The target is a universal stress protein from Halobacteria. Its binding site centres on a strand near the end of the chain, flanked by helices and hydrophobic patches.

Target sequence: MERVLSVIEYNDRSKEMVREAGEIAAAIGAELVVLHVTSEEEFHDNQEQLNDSLASDTTMYSVEKAQEGAKQYAHDQSIELLGDLNVDVTPAGALGERRDEILSVANDHGCDFIFITGQKRSPTGKAIFGDDAQSIILNFDGSVVVRTK

Starting minibinder, 77 residues: SITIDLGGNVTATIERLDDDEDDPVPRYLVIVTIHDDDDDDDDDDENQLVVVLPLPEEQLPNIRFPRIGGIPFPVVR

Here is the predicted structure of the unmutated complex.
């Protein structure tokens, strides 16, 4: 069975892309993984905010809780964006460097496609991608779909 | 590079991605551009779906663009 990874972020562009990935997955009979990656900076900020509110040790907000939260976000967005599609959706959450976690999750799930949002410019006629998109293109053996604007 | 008119204010271009001779399978950029009614944007950030597709050169004529959810998406048939 083919598998498609799509990456959900907080902005509308990523949500539109995830909907598009879901429509494509349904049409080709593929399963869809919806991934949210929490950055190290977001994790640190969340620990500080929780520690201030509870006046408790920051060790109670763990890596596992951050990953569960990211997965919950992916799950909730999957229902909102994809609930009317005939596609088998698996939510996933990760903590770390976006480009690394996307590749890791795609490989762990045996994905054939990665859908990401990204920047593309062609100032000299040769395409130039943003850092995360470029790294994923270089290091993923399957197909990469980059949604711009 | 090759430009194909897909209708409905949509075009596709196909171009080879890079010159890296270490890669045994060439990769192609298949760029589906969705043109809005007018040209209000002031930069190069277009409404595009860019597919990086590892593909032997002899299979380039086999790329098709079926509409999936209203989106022309490149497939090899």
């Amino acid at each position: 069975m083919e598998r498609v990874l799509s990456v959900i972020e907080y902005n509308d562009r990523s949500k539109e892309m995830v909907r598009e990935a879901g429509e494509i997955a349904a049409a080709i009979g593929a399963e869809l993984v919806v991934l949210h990656v929490t950055s190290e900076e977001e994790f640190h900020d969340n620990q500080e905010q929780l520690n201030d509110s509870l006046a408790s040790d920051t060790t109670m907000y763990s890596v596992e809780k951050a990953q569960e939260g990211a997965k919950q976000y992916a799950h909730d967005q999957s229902i909102e964006l994809l609930g009317d599609l005939n596609v088998d959706v698996t939510p996933a959450g990760a903590l770390g460097e976006r480009r690394d976690e996307i590749l890791s999750v795609a490989n762990d799930h045996g994905c054939d496609f990665i859908f990401i949002t990204g920047q593309k410019r062609s100032p000299t006629g040769k395409a130039i991608f943003g850092d995360d998109a470029q790294s994923i293109i270089l290091n993923f053996d399957g197909s990469v779909v980059v949604r711009t604007k | 590079s090759i430009t194909i008119d897909l209708g409905g204010n949509v075009t596709a271009t196909i171009e080879r991605l890079d010159d890296d001779e270490d890669d045994p399978v060439p990769r192609y950029l298949v760029i589906v551009t969705i043109h809005d009614d007018d040209d209000d944007d002031d930069d190069d950030d277009e409404n595009q779906l860019v597919v990086v597709l590892p593909l032997p050169e002899e299979q380039l004529p086999n790329i098709r663009f079926p509409r999936i959810g209203g989106i022309p998406f490149p497939v090899v048939r």

All structures and binding effects here are model predictions, and experiments might show otherwise.

The binder's fourth strand pairs with the target strand, with backbone hydrogen bonds from Gln48, Val50 and Val52 to target Thr148, Val146 and Val144. A binder loop lays Ile68 and Ile71 against a helix and sets Phe73 among target Ile24, Phe113, Phe115 and Val145. Each mutant is built on the running best and compared with it.

Asp43Glu/Asn47Asp/Leu53Met is a predicted gain and becomes the running best. Where Asn47 hydrogen-bonds to target Arg147, Asp47 forms a salt bridge and also rests against target Lys149. Positions 43 and 53 make little or no contact either way, so matching this basic patch is the likeliest cause, though that swap is not isolated.

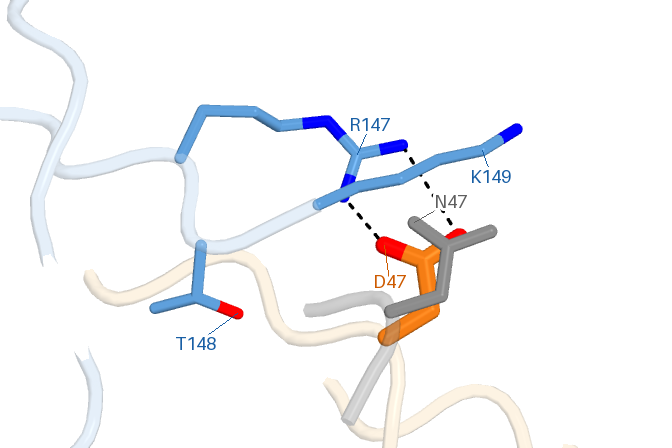
Asn47Asp beside target Arg147, Thr148 and Lys149, with the old side chain gray, the new one orange and target residues blue. In every panel, a dashed line is a polar contact in that particular model; the text goes by what most predictions agree on, which may be fewer bonds.

Glu46Ile/Ile71Val/Phe73Pro is far less likely to bind, by the model, and is dropped. The binder cannot be placed reliably, so its new contacts are unknown. Glu46 is marginal, whereas Ile71 touches target Glu20 and Phe73 covers the hydrophobic patch, making the loss of that ring a reasonable suspect.

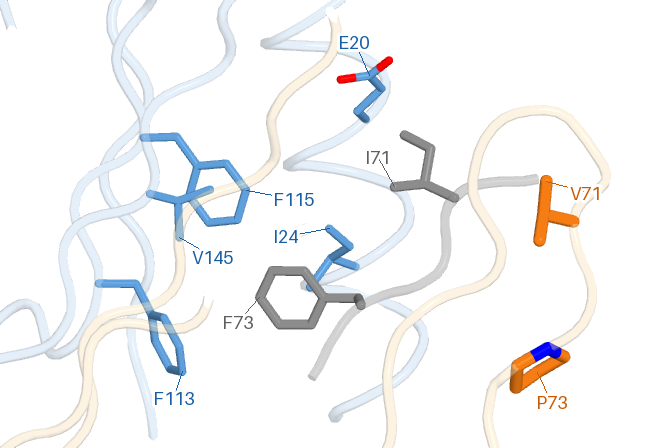
Phe73Pro and Ile71Val, overlaid on the earlier pose, with target Glu20, Ile24, Phe113, Phe115 and Val145.

Asp47Tyr/Gln48Glu/Phe73Ile is predicted to be damaging. Glu48 gains a salt bridge to target Lys120, but Tyr47 gives up the one to target Arg147 while hydrogen-bonding to target Glu20. Of the hydrophobic patch, Ile73 reaches only target Ile24. The new polar contacts apparently cannot cover those losses.

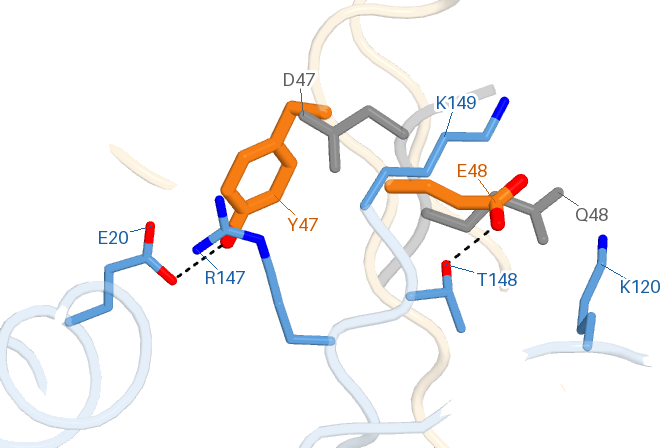
Gln48Glu and Asp47Tyr with target Glu20, Lys120, Arg147, Thr148 and Lys149.

Glu43Asp/Glu46Ala/Val51Ala brings a large predicted loss. Positions 43 and 46 contribute little contact before or after, but Val51 sits against target Val145, which alanine only grazes. The binder shifts, and Arg27 loses its hydrogen bond to the backbone of target Ile137. Valine's bulk and preference for strands may help seat the pairing.

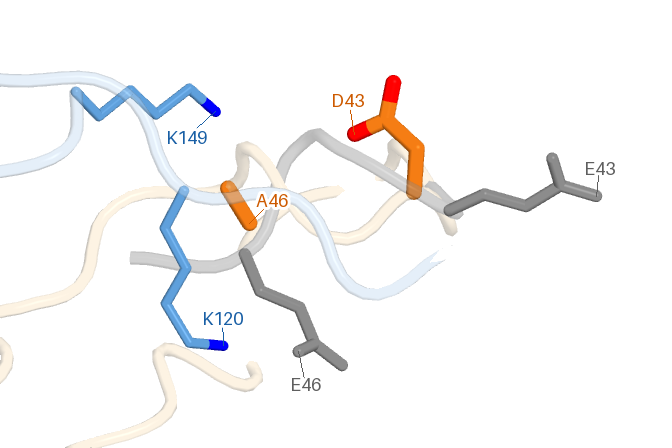
Glu46Ala and Glu43Asp with target Lys120 and Lys149.

Thr13Val is predicted to be tolerated, with no real change, and is not kept. Neither side chain at this second-strand position engages the target, and a lapsed contact between Pro54 and target Ser143 seems to cost little.

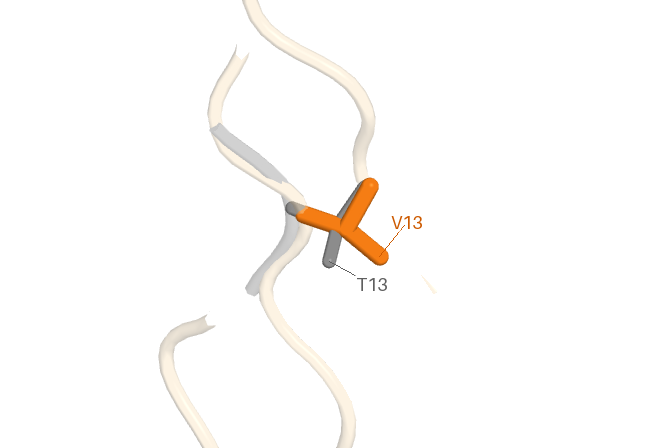
Thr13Val, with no target residue near enough to draw.

Val52Ala/Pro54Val/Phe73Leu is less likely to bind, by the model. Ala52 keeps both the backbone pairing and the contact with target Ile137, while position 54 moves from target Gly142 and Ser143 to target Ile137 and Leu138. Leu73 retains only target Phe113, and Arg27 loses its hydrogen bond. Thinner hydrophobic packing is a plausible cause, but the swaps cannot be separated.

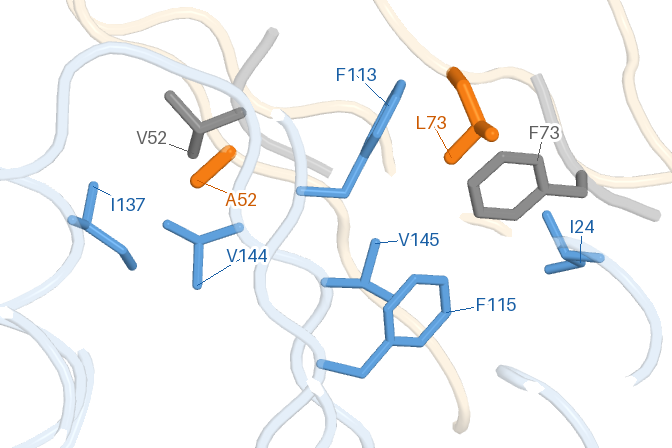
Val52Ala and Phe73Leu with target Ile24, Phe113, Phe115, Ile137, Val144 and Val145.

Leu49Asp/Val52Tyr/Pro54Leu is predicted to be severely damaging. Leu49 covers target Val145, whereas Asp49 bridges to target Arg147 but brings its negative charge close to target Glu20. Tyr52 adds target Phe129 and Val146, Leu54 moves to target Leu138, and the binder shifts, losing hydrogen bonds from Arg27 and Gln48. Repulsion and extra bulk may both disturb the strand.

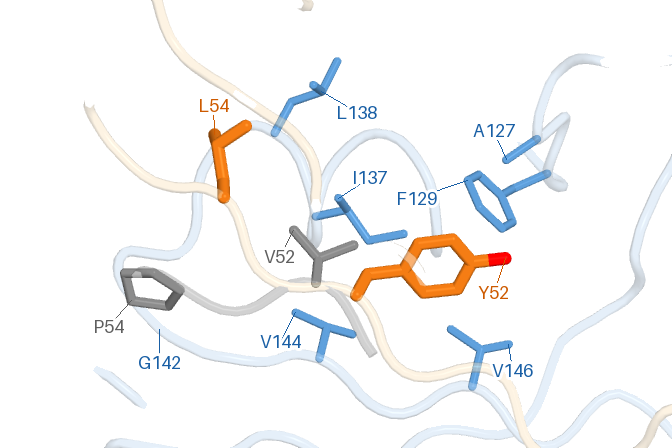
Val52Tyr and Pro54Leu with target residues including Phe129, Ile137, Leu138, Gly142 and Val146.

Leu29Met is predicted to be advantageous and is carried forward. In the running best, Leu29 on the third strand has no lasting hold on the target, but methionine reaches target Ala127. Its longer, flexible side chain probably spans the gap to that loop more easily.

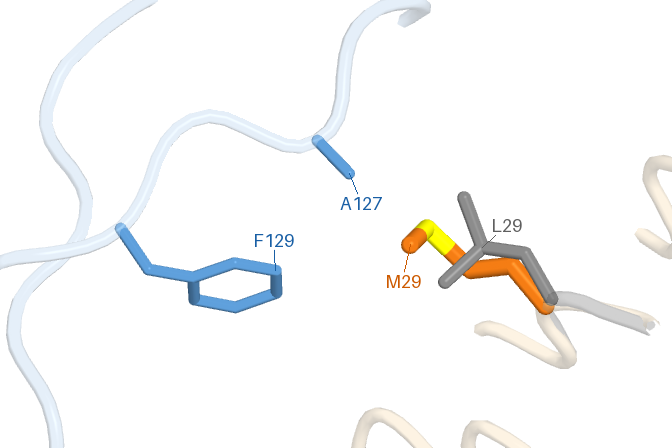
Leu29Met with target Ala127 and Phe129.

Glu58Ser leaves predicted binding about the same and is not adopted. The position lies in a binder helix, off the interface with either residue.

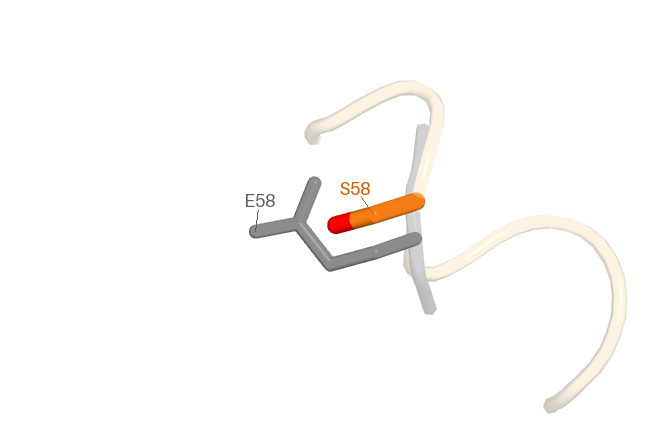
Glu58Ser, with no target residue in drawing range.

Leu17Tyr/Ile31Thr/Glu46Leu is more likely to bind, by the model, and becomes the running best. Two hydrophobic residues without persistent contacts give way to hydroxyl-bearing ones. Tyr17, in a loop, hydrogen-bonds to target Gln134 and leans on target Ile137, while Thr31, on the third strand, hydrogen-bonds to target Lys120. Position 46 keeps its backbone bond to target Thr148, and Leu49 picks up target Arg147. The broader interface probably explains the gain, though no single swap can claim it.

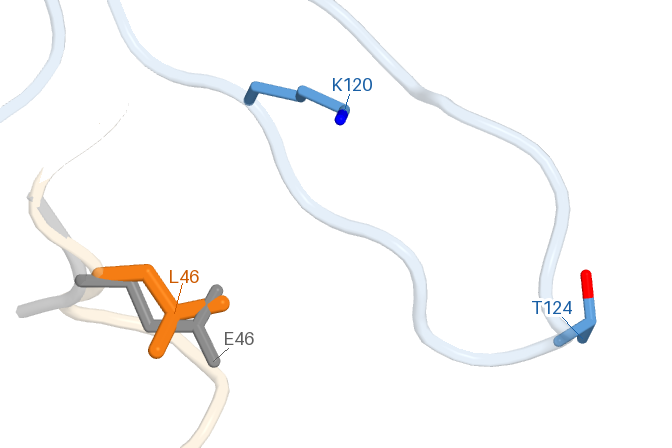
Glu46Leu with target Lys120 and Thr124.

Asp40Glu/Ile63Leu/Ile71Thr is predicted to be neutral and is left behind. Loop positions 40 and 63 stay off the target. Thr71 largely lets go of target Glu20, suggesting that the isoleucine contact there is worth little.

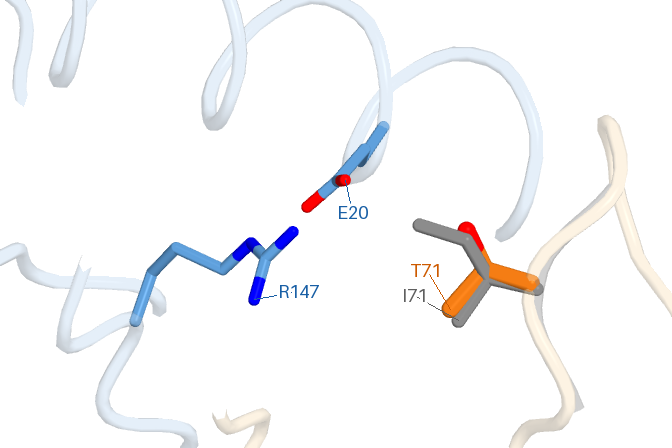
Ile71Thr with target Glu20 and Arg147.

Thr3Val/Val10Thr/Leu55Met gives neither a predicted gain nor a loss, so the running best stands. None of these positions engages the target before or after, and Arg27's lost packing against target Ile137 has no evident cost.

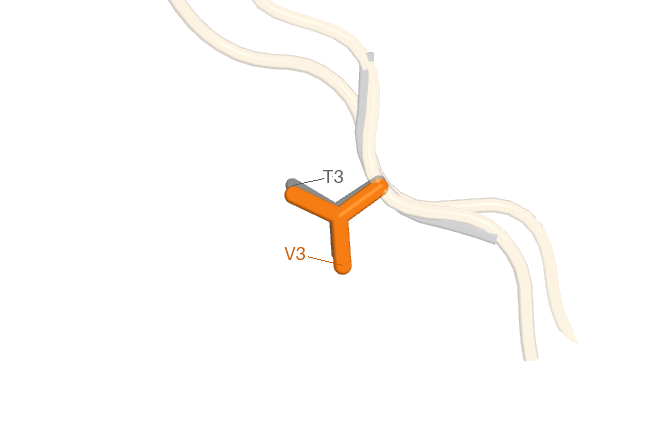
Thr3Val, with no target residue close enough to show.

Phe73Leu alone is a large predicted loss. The ring spans target Ile24, Phe113, Phe115 and Val145, whereas leucine merely brushes the first of these. Gln48 also loses its backbone pairing with target Thr148, and Ile68 its contact with target Glu23. Hydrophobicity alone seems insufficient: the patch appears to need a broad aromatic surface, consistent with the losses in the mutants carrying proline, isoleucine or leucine here.

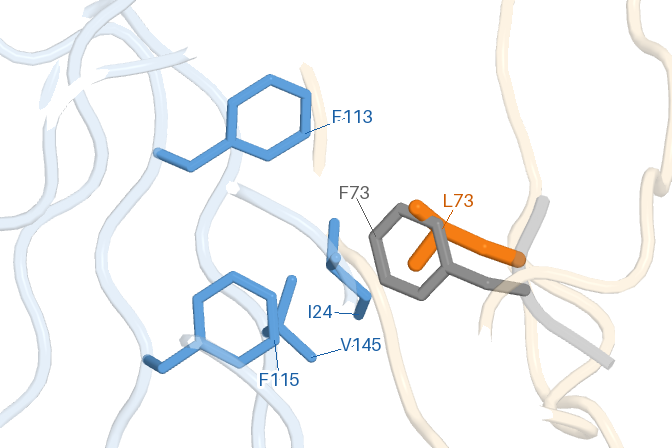
Phe73Leu with target Ile24, Phe113, Phe115 and Val145.

Glu21Pro is predicted to be tolerated but offers no advantage and is not retained. This loop position stays clear of the target and apparently accepts proline's restricted backbone.

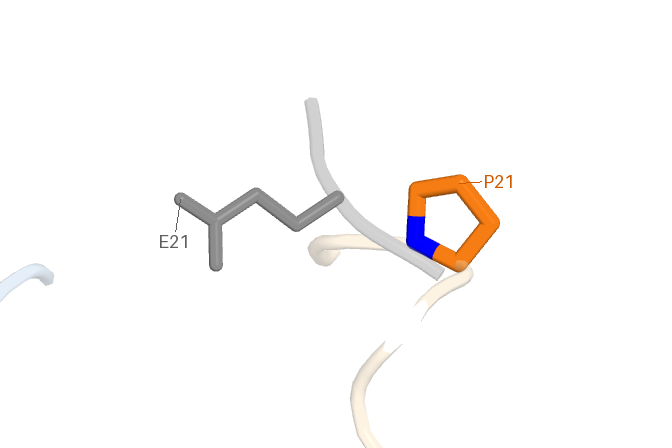
Glu21Pro, with the old binder overlaid on the new pose and no target residue in range.

Asp47Glu/Gln48Asn/Val52Gln is much less likely to bind, by the model. Glu47 keeps the charge but loses the salt bridge to target Arg147, so side-chain length may matter. Asn48 and Gln52 preserve the strand pairing, yet position 48 loses its backbone bond to target Arg147, and Arg27 and Leu46 lose their hydrogen bonds too. Any of the swaps could contribute.

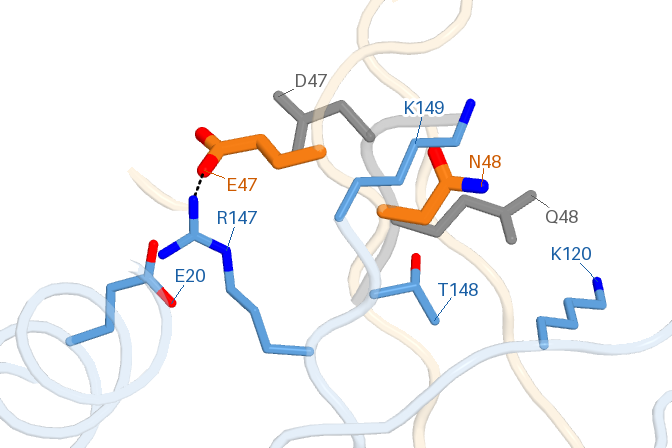
Gln48Asn and Asp47Glu with target Glu20, Lys120, Arg147, Thr148 and Lys149.

Asp40Glu alone makes no appreciable predicted difference and is not kept. Neither acid finds a stable partner on the target from this loop.

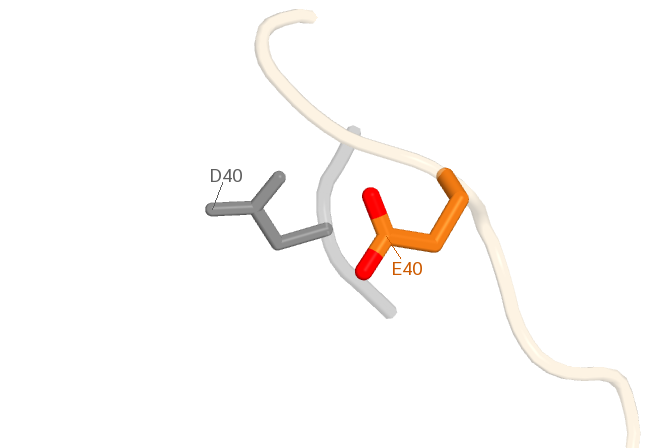
Asp40Glu, with the old binder overlaid on the new pose and no target residue nearby.

Leu46Gly/Pro54Ala/Ile71Phe is predicted to be strongly damaging. The backbone bond at position 46 switches from target Thr148 to Arg147, position 54 leaves target Gly142 for Leu138, and position 71 leaves target Glu20 to skim Ile24. The binder shifts, and Tyr17 and Arg27 trade their contacts for ones with target Leu138. Adding glycine and removing proline may loosen both ends of the pairing strand, though the bulkier Phe71 could also be responsible.

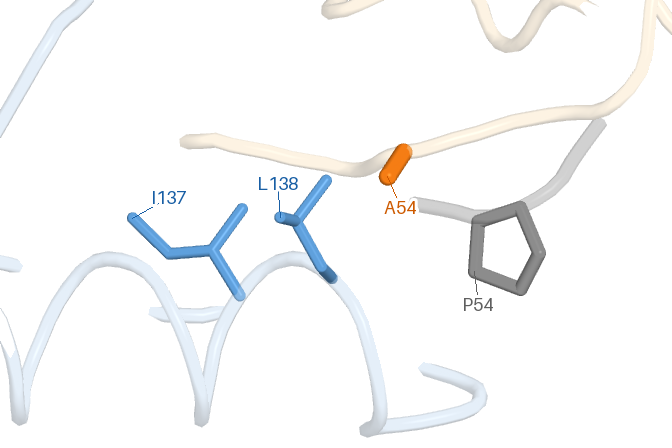
Pro54Ala, with the old binder overlaid on the new pose, beside target Ile137 and Leu138.

The best design overall carries Leu17Tyr/Leu29Met/Ile31Thr/Asp43Glu/Glu46Leu/Asn47Asp/Leu53Met. It is a large predicted gain over the start, and its confidently modelled interface also includes a salt bridge from Asp44 to target Arg121.

Final sequence: SITIDLGGNVTATIERYDDDEDDPVPRYMVTVTIHDDDDDDDEDDLDQLVVVMPLPEEQLPNIRFPRIGGIPFPVVR

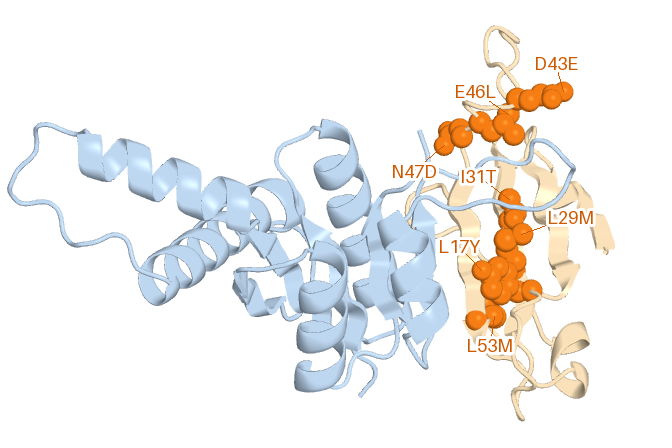
The final complex, with the target pale blue, the binder pale orange and side chains that differ from the start as orange spheres.

For this target, the predictions favor a binder strand that pairs through positions 48, 50 and 52, with hydrophobic Leu49 and Val51 over target Val145. The clearest side-chain preference is for aromatic Phe73 in the hydrophobic patch, with Ile68 against the adjoining helix. Around that core, they favor a short acid at 47 facing target Arg147, methionine at 29 reaching target Ala127, and hydrogen-bonding Tyr17 and Thr31, although only the methionine is tested alone.

The predictions argue against an aliphatic residue at 73. On the weaker evidence of combined swaps, they also discourage shrinking Val51, placing an acid at 49 near target Glu20, and replacing Val52 or Pro54. Swaps confined to positions away from the interface change predicted binding very little.